Target: a lipocalin/cytosolic fatty-acid binding domain-containing protein from Protostomia: MAAAFAGTWKLVESEKFDEYMKGCGVGLVTRTAANQLKPSQVISVDGDKITIKTLSTFKNTEVSFTLGQEFEETTADGRKMKTTYKMDGDKLVADLKPTKDGDTPSTYVREITPAGMTMTLTVKDVVCLRKYVKE

Starting nanobody, numbered sequentially: QVQLQESGGGLVQPGGSLRLSCAASGSIFRFDDMGWYRQAPGKQRELVAAISDDGNTFYADSVKGRFTISRDNAKNTVYLQMNSLKPEDTAVYYCTAEDHYLAIDYWGQGTQVTVSS

Predicted starting complex, target first:
Amino acid sequence: MAAAFAGTWKLVESEKFDEYMKGCGVGLVTRTAANQLKPSQVISVDGDKITIKTLSTFKNTEVSFTLGQEFEETTADGRKMKTTYKMDGDKLVADLKPTKDGDTPSTYVREITPAGMTMTLTVKDVVCLRKYVKE
Amino acid sequence: QVQLQESGGGLVQPGGSLRLSCAASGSIFRFDDMGWYRQAPGKQRELVAAISDDGNTFYADSVKGRFTISRDNAKNTVYLQMNSLKPEDTAVYYCTAEDHYLAIDYWGQGTQVTVSS
């Protein structure tokens, strides 16, 4: 159920995020700053409509979407993506399709665990793991 | 061809101030994220401050409260105001700017800042 993702989540652990960002083509200034940030995600759920705000001192993003419906977003590093979120069992899965030649597709998987929320980010052969706790 | 040129470095006593400027030449296009790195002798280059195109900022812990980054998008210029300078701030300071669409990082040639009595 998507409602389980609702709340405010704070990043507490990150693995291979720099490698993930390199795989996405993110510039050095942005990657260096991003590796030092511990952003929060504020997730609101109203039926099949979800809003995800990612908040930090350097960059903020907000997306609002309906599950199963493709929408266009701009990532924090400026890539334009056509994104679809779906529930796969208890996991919230996003497929991000690039709109520009040379940009790479990626995938987000969020799942609730006893310790909090785990977000897995995948690009090419890089698997990045970021763990959040509920505030 | 886009080139970045730093200015405003020099010798200053501890507790003093300097203002670094970095101007672009050869381009009128607006940059995305801009920033300042520094490298002291024998040390790795470190990010000092960054500023997004919307004006949000990042600072390394070692400079928070003493340094202020700003930008003038009309002039494609980024600034670093450095106050309360310490000997450990001695380094070559490099400006950098990103073009996220072309996936290009631009770098200046560096300007020396020396904090010494």

All structures here are modeled, so read every effect on binding as a prediction, not a measurement.

## Mutant 1

What does p.Phe58Leu/p.Tyr101Glu do to the binder?

Prediction: Computed binding holds level, and the starting design remains the parent sequence. Leucine still meets target Ala33, Gln36 and Phe58. Binder Glu101 stops packing against target Lys100 but keeps its backbone hydrogen bond there, which needs no particular side chain.

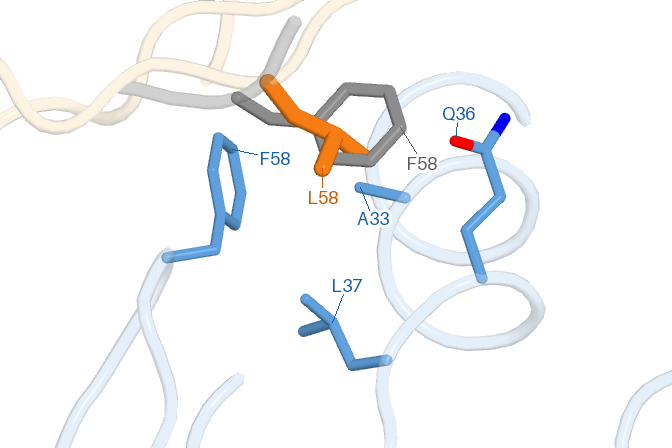
Binder p.Phe58Leu (old side chain gray, new orange) with target Ala33, Gln36 and Phe58 (blue). Each close-up shows one of several predicted models, with close polar atoms joined by dashes; the text counts only contacts that most of the models share.

## Mutant 2

How does p.Ser52Thr/p.Glu98Asp fare?

Prediction: It is strongly disfavored by the calculation, with no reliable placement on the target. Binder Ser52 had touched target Phe58, while Glu98 hydrogen-bonded to target Val29 and Thr30. Both substitutions are conservative, and we cannot separate their effects.

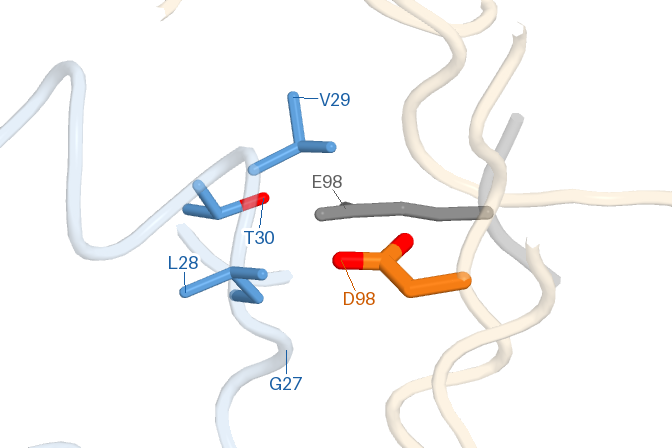
Binder p.Glu98Asp beside target Gly27 through Thr30.

## Mutant 3

What would you expect from p.Ile51Phe/p.Asp105Asn?

Prediction: Computed binding goes down sharply, and no convincing complex forms. Binder Ile51 only grazed the target, so a ring there might disturb the nanobody itself. Asparagine removes the charge from a group that hydrogen-bonded to the backbone of target Leu28.

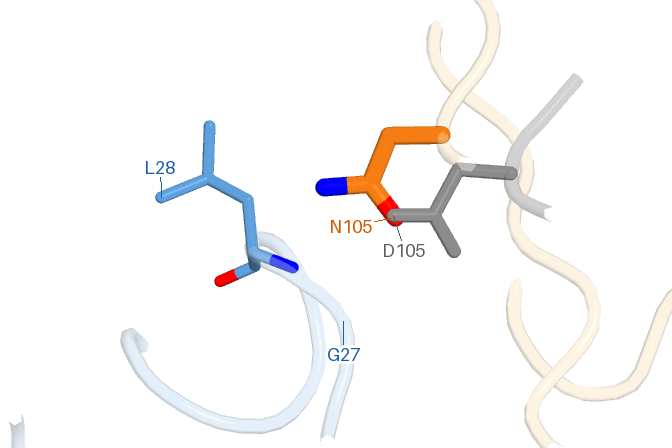
Binder p.Asp105Asn beside target Gly27 and Leu28.

## Mutant 4

Where does p.Asp33Glu/p.Phe58Leu land?

Prediction: It comes out far behind, its position uncertain. Binder Asp33 had a hydrogen bond to target Thr30 and a salt bridge to target Lys59. Since Leu58 was tolerated earlier, the longer acid may fit poorly, alone or alongside leucine.

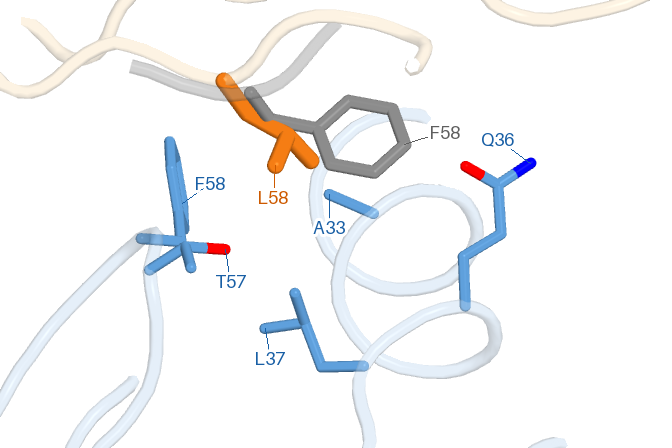
Binder p.Phe58Leu near target Ala33, Gln36 and Phe58.

## Mutant 5

What follows from p.Ser52Leu/p.Phe58Val?

Prediction: The calculation heavily disfavors it and finds no dependable docking. Both original residues rested against target Phe58. Enlarging one and shrinking the other may spoil the fit around that ring.

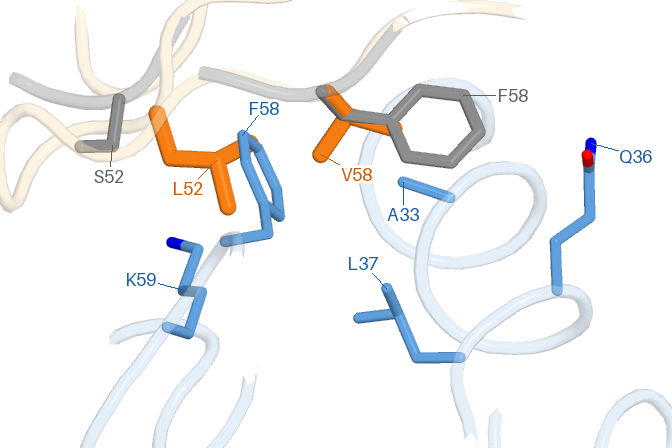
Binder p.Ser52Leu/p.Phe58Val, overlaid on the earlier pose, with target Ala33, Gln36 and Phe58.

## Mutant 6

How about p.Thr96Ser/p.Asp105Val?

Prediction: Computed binding goes far down, leaving no trustworthy arrangement. Serine lacks the methyl of binder Thr96, which contacted target Val29. Valine's side chain cannot reproduce the hydrogen bond to target Leu28. Either loss could matter.

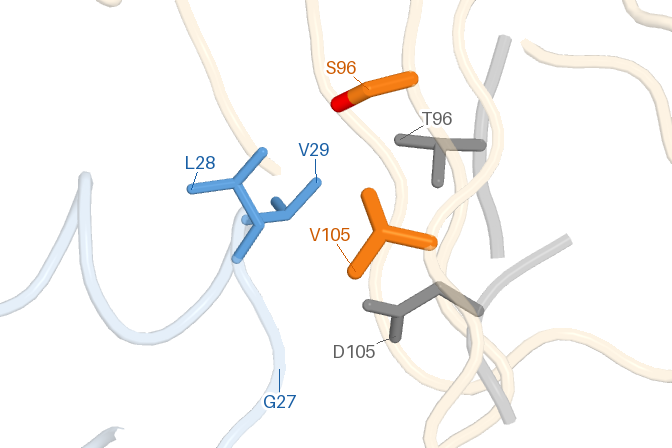
Binder p.Thr96Ser/p.Asp105Val beside target Leu28 and Val29.

## Mutant 7

What happens with p.Ser52Thr/p.Phe58Leu?

Prediction: This pair finishes far behind the parent sequence, without a credible binding geometry. Both positions flanked target Phe58, so reshaping them together may unsettle that contact.

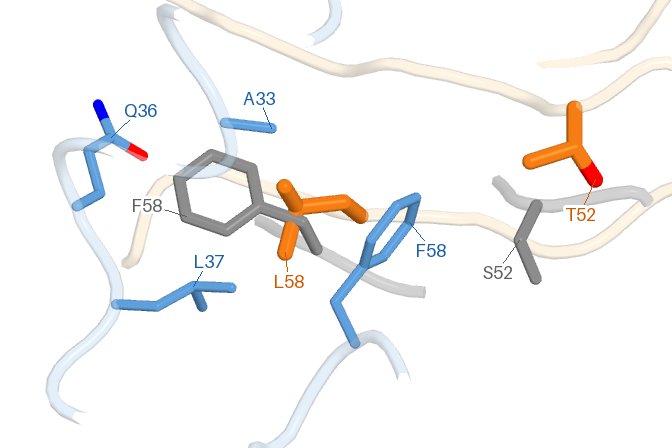
Binder p.Ser52Thr/p.Phe58Leu near target Ala33, Gln36 and Phe58.

## Mutant 8

Which way does p.Asn56Lys/p.Glu98Met go?

Prediction: It is strongly disfavored, and the model cannot place it reliably. Lysine adds charge where binder Asn56 met target Phe58, next to target Lys59. Methionine removes the carboxylate that bonded to target Val29 and Thr30, plausibly a serious loss.

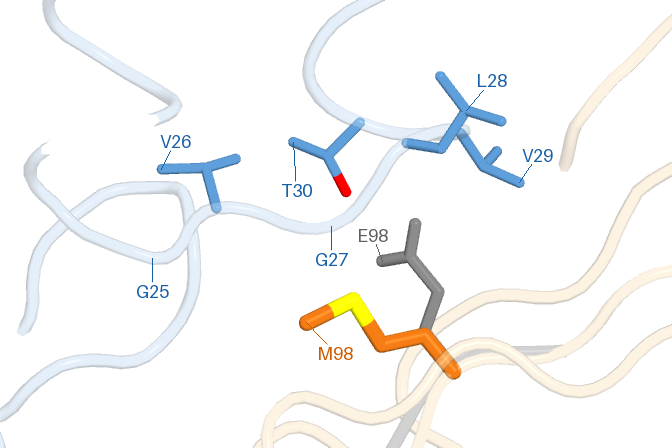
Binder p.Glu98Met, overlaid on the earlier pose, with target Gly25 through Thr30.

## Mutant 9

What do you make of p.Asp33Thr/p.Ser52Thr?

Prediction: Computed binding goes up, and this becomes the parent sequence. Binder Thr33 gives up contact with target Phe58 and the Lys59 salt bridge, but keeps the Thr30 hydrogen bond and gains packing against Val29. Its hydroxyl and methyl seem suited to this partly polar, partly greasy patch. Binder Thr52 still meets target Phe58, and binder Glu98 adds packing against target Thr30. The credit belongs to the pair.

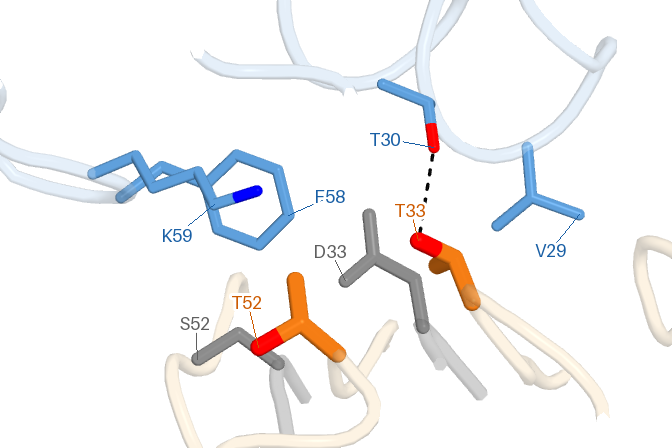
Binder p.Asp33Thr/p.Ser52Thr with target Val29, Thr30, Phe58 and Lys59.

## Mutant 10

How does this parent sequence respond to p.Phe58Leu/p.Ala103Lys?

Prediction: The two come out about even, so neither mutation is kept. Binder Lys103 makes a salt bridge to target Asp103, where alanine had no lasting contact. Binder Leu58 retains target Ala33 and Phe58 but loses Gln36 and Leu37. Gain and loss may cancel.

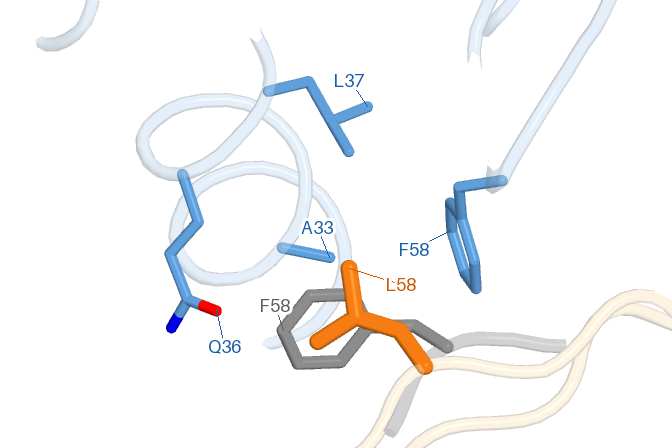
Binder p.Phe58Leu with target Ala33, Gln36, Leu37 and Phe58.

## Mutant 11

What is the effect of p.Thr33Asp/p.Asn56Gly?

Prediction: Computed binding is essentially unchanged, and the parent sequence stays. Aspartate trades target Val29 for Phe58 and the Lys59 salt bridge. Glycine gives up most packing against target Phe58, while neighboring binder Thr57 gains backbone hydrogen bonds to target Thr57.

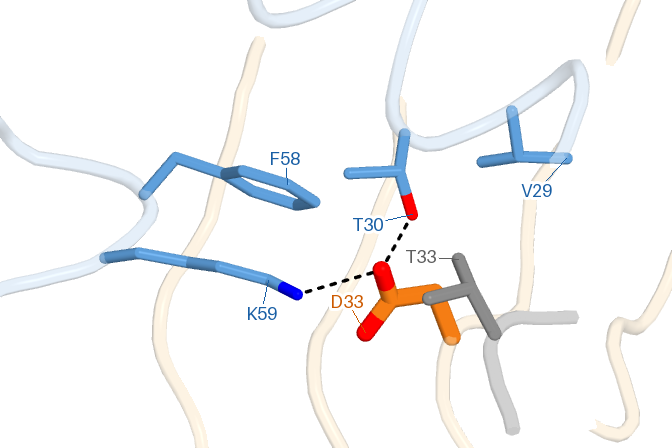
Binder p.Thr33Asp with target Val29, Thr30, Phe58 and Lys59.

## Mutant 12

Where would you place p.Asn56Arg/p.Asp105Ser?

Prediction: It falls far behind. Arginine contacts target Phe58 as asparagine did, but binder Ser105 loses both the hydrogen bond and the packing with target Leu28. That loss is a likely cause, though arginine may contribute.

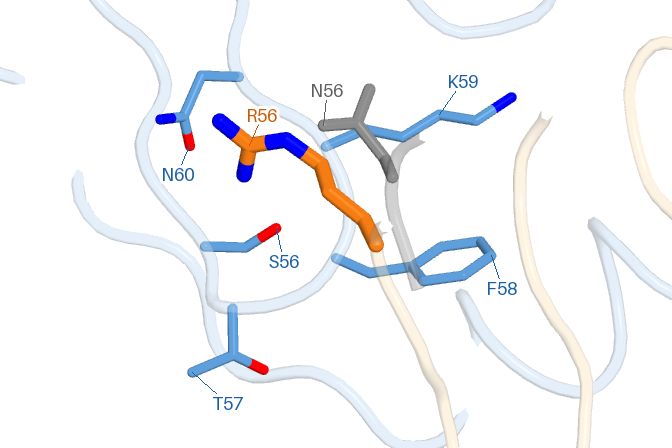
Binder p.Asn56Arg beside target Thr57, Phe58 and Lys59.

## Mutant 13

What do two aromatics, p.Asn56Trp/p.Thr57Tyr, bring?

Prediction: Computed binding goes down. Tryptophan keeps target Phe58 and also reaches Lys59, while tyrosine, like the threonine before it, only brushes the target. These contacts do not explain the decline.

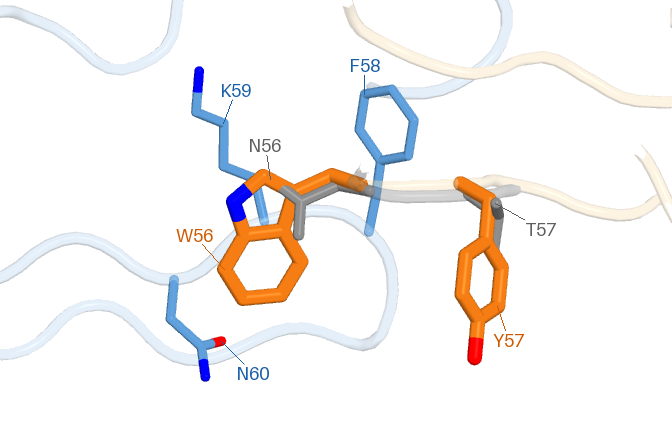
Binder p.Asn56Trp/p.Thr57Tyr near target Phe58, Lys59 and Asn60.

## Mutant 14

How does p.Asn56Gly/p.Glu98Asp compare?

Prediction: The calculation favors it, and both mutations join the parent sequence. Binder Asp98 packs less than glutamate but preserves the hydrogen bonds to target Val29 and Thr30. Gly56 largely leaves target Phe58, and binder Thr57 again bonds to target Thr57, suggesting that glycine lets the backbones approach. Each mutation appeared earlier without a gain, so context seems to matter.

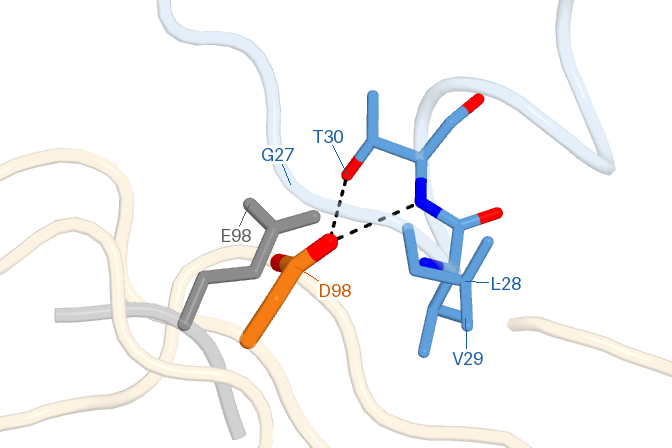
Binder p.Glu98Asp with target Gly27 through Thr30.

## Mutant 15

What comes of p.Thr33Asp/p.Ala103Lys?

Prediction: It roughly ties with the parent sequence and is not kept. Binder Asp33 adds a salt bridge to target Lys59, and binder Lys103 adds one to target Asp103. Such ion pairs may barely repay the cost of shedding water.

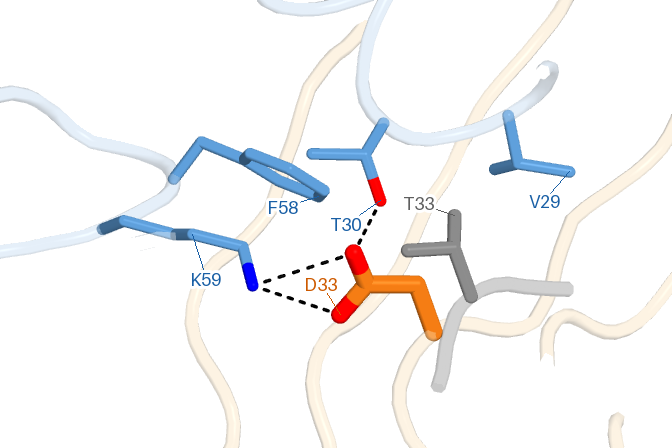
Binder p.Thr33Asp near target Val29, Thr30 and Lys59.

## Mutant 16

And what of p.Thr33Asp/p.Phe58Leu?

Prediction: Computed binding goes down steeply. The salt bridge to target Lys59 returns, but binder Leu58 loses target Gln36 and Phe58, touching Ala33 and Leu37 instead. Aspartate was just tolerated, which points to the lost ring contact in this combination.

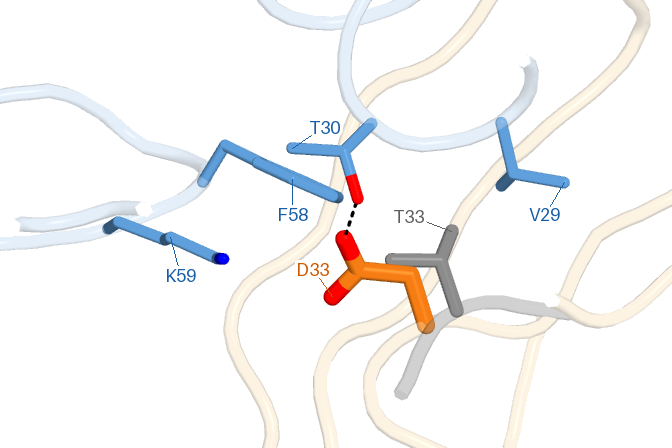
Binder p.Thr33Asp beside target Thr30, Phe58 and Lys59.

## Mutant 17

What does the calculation say about p.Phe29Val/p.Asp105Thr?

Prediction: It comes out ahead, and both mutations are kept. Binder Thr105 preserves aspartate's hydrogen bond and packing with target Leu28, while binder position 29 has no persistent contact before or after. Binder Asp98 gains a bond to the target Leu28 backbone and packing against Val29, and binder Thr33 adds packing against target Thr30. Removing a nearby negative charge may help Asp98 settle, but neither mutation is tested alone.

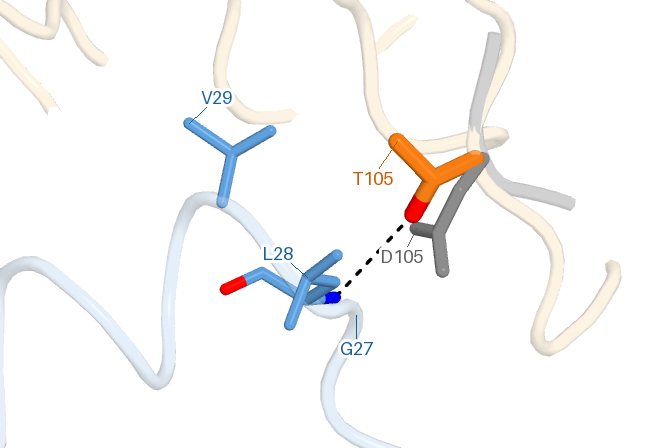
Binder p.Asp105Thr beside target Gly27, Leu28 and Val29.

## What the target wants

Mutant 17 is the overall best, far ahead of the start in the prediction and with a confidently modeled interface. It carries p.Phe29Val/p.Asp33Thr/p.Ser52Thr/p.Asn56Gly/p.Glu98Asp/p.Asp105Thr.

Its sequence: QVQLQESGGGLVQPGGSLRLSCAASGSIVRFDTMGWYRQAPGKQRELVAAITDDGGTFYADSVKGRFTISRDNAKNTVYLQMNSLKPEDTAVYYCTADDHYLAITYWGQGTQVTVSS

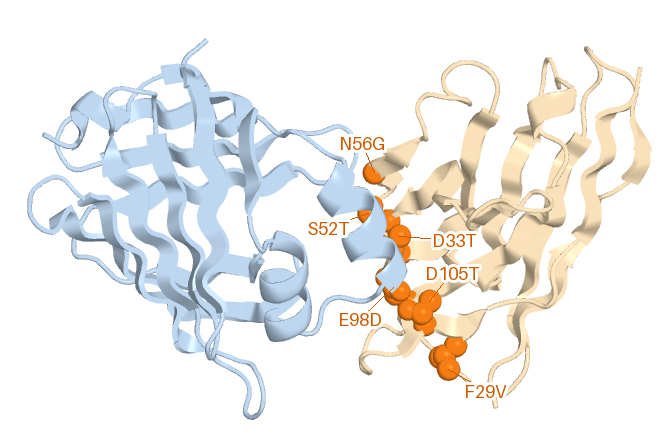
The final complex, with the target pale blue, the binder pale orange and the changed side chains as orange spheres.

At the helix start formed by target Leu28 through Thr30, the predictions favor hydrogen-bond acceptors for the exposed backbone: an acid at binder position 98 and threonine or aspartate at 105. Binder Thr33 complements them with a hydrogen bond and nonpolar packing, while framework Tyr37 and Leu47 meet the helix farther along.

Around target Phe58, they favor phenylalanine at binder position 58, a small side chain at 52, and glycine at 56, which accompanies backbone pairing by binder Thr57.

They disfavor the combinations containing bulky residues at binder position 56, methionine at 98, or asparagine, valine or serine at 105. Leucine at 58 is unreliable, and added salt bridges bring no clear computed gain. Because every mutant changes two positions, these preferences are inferences that depend on the surrounding sequence.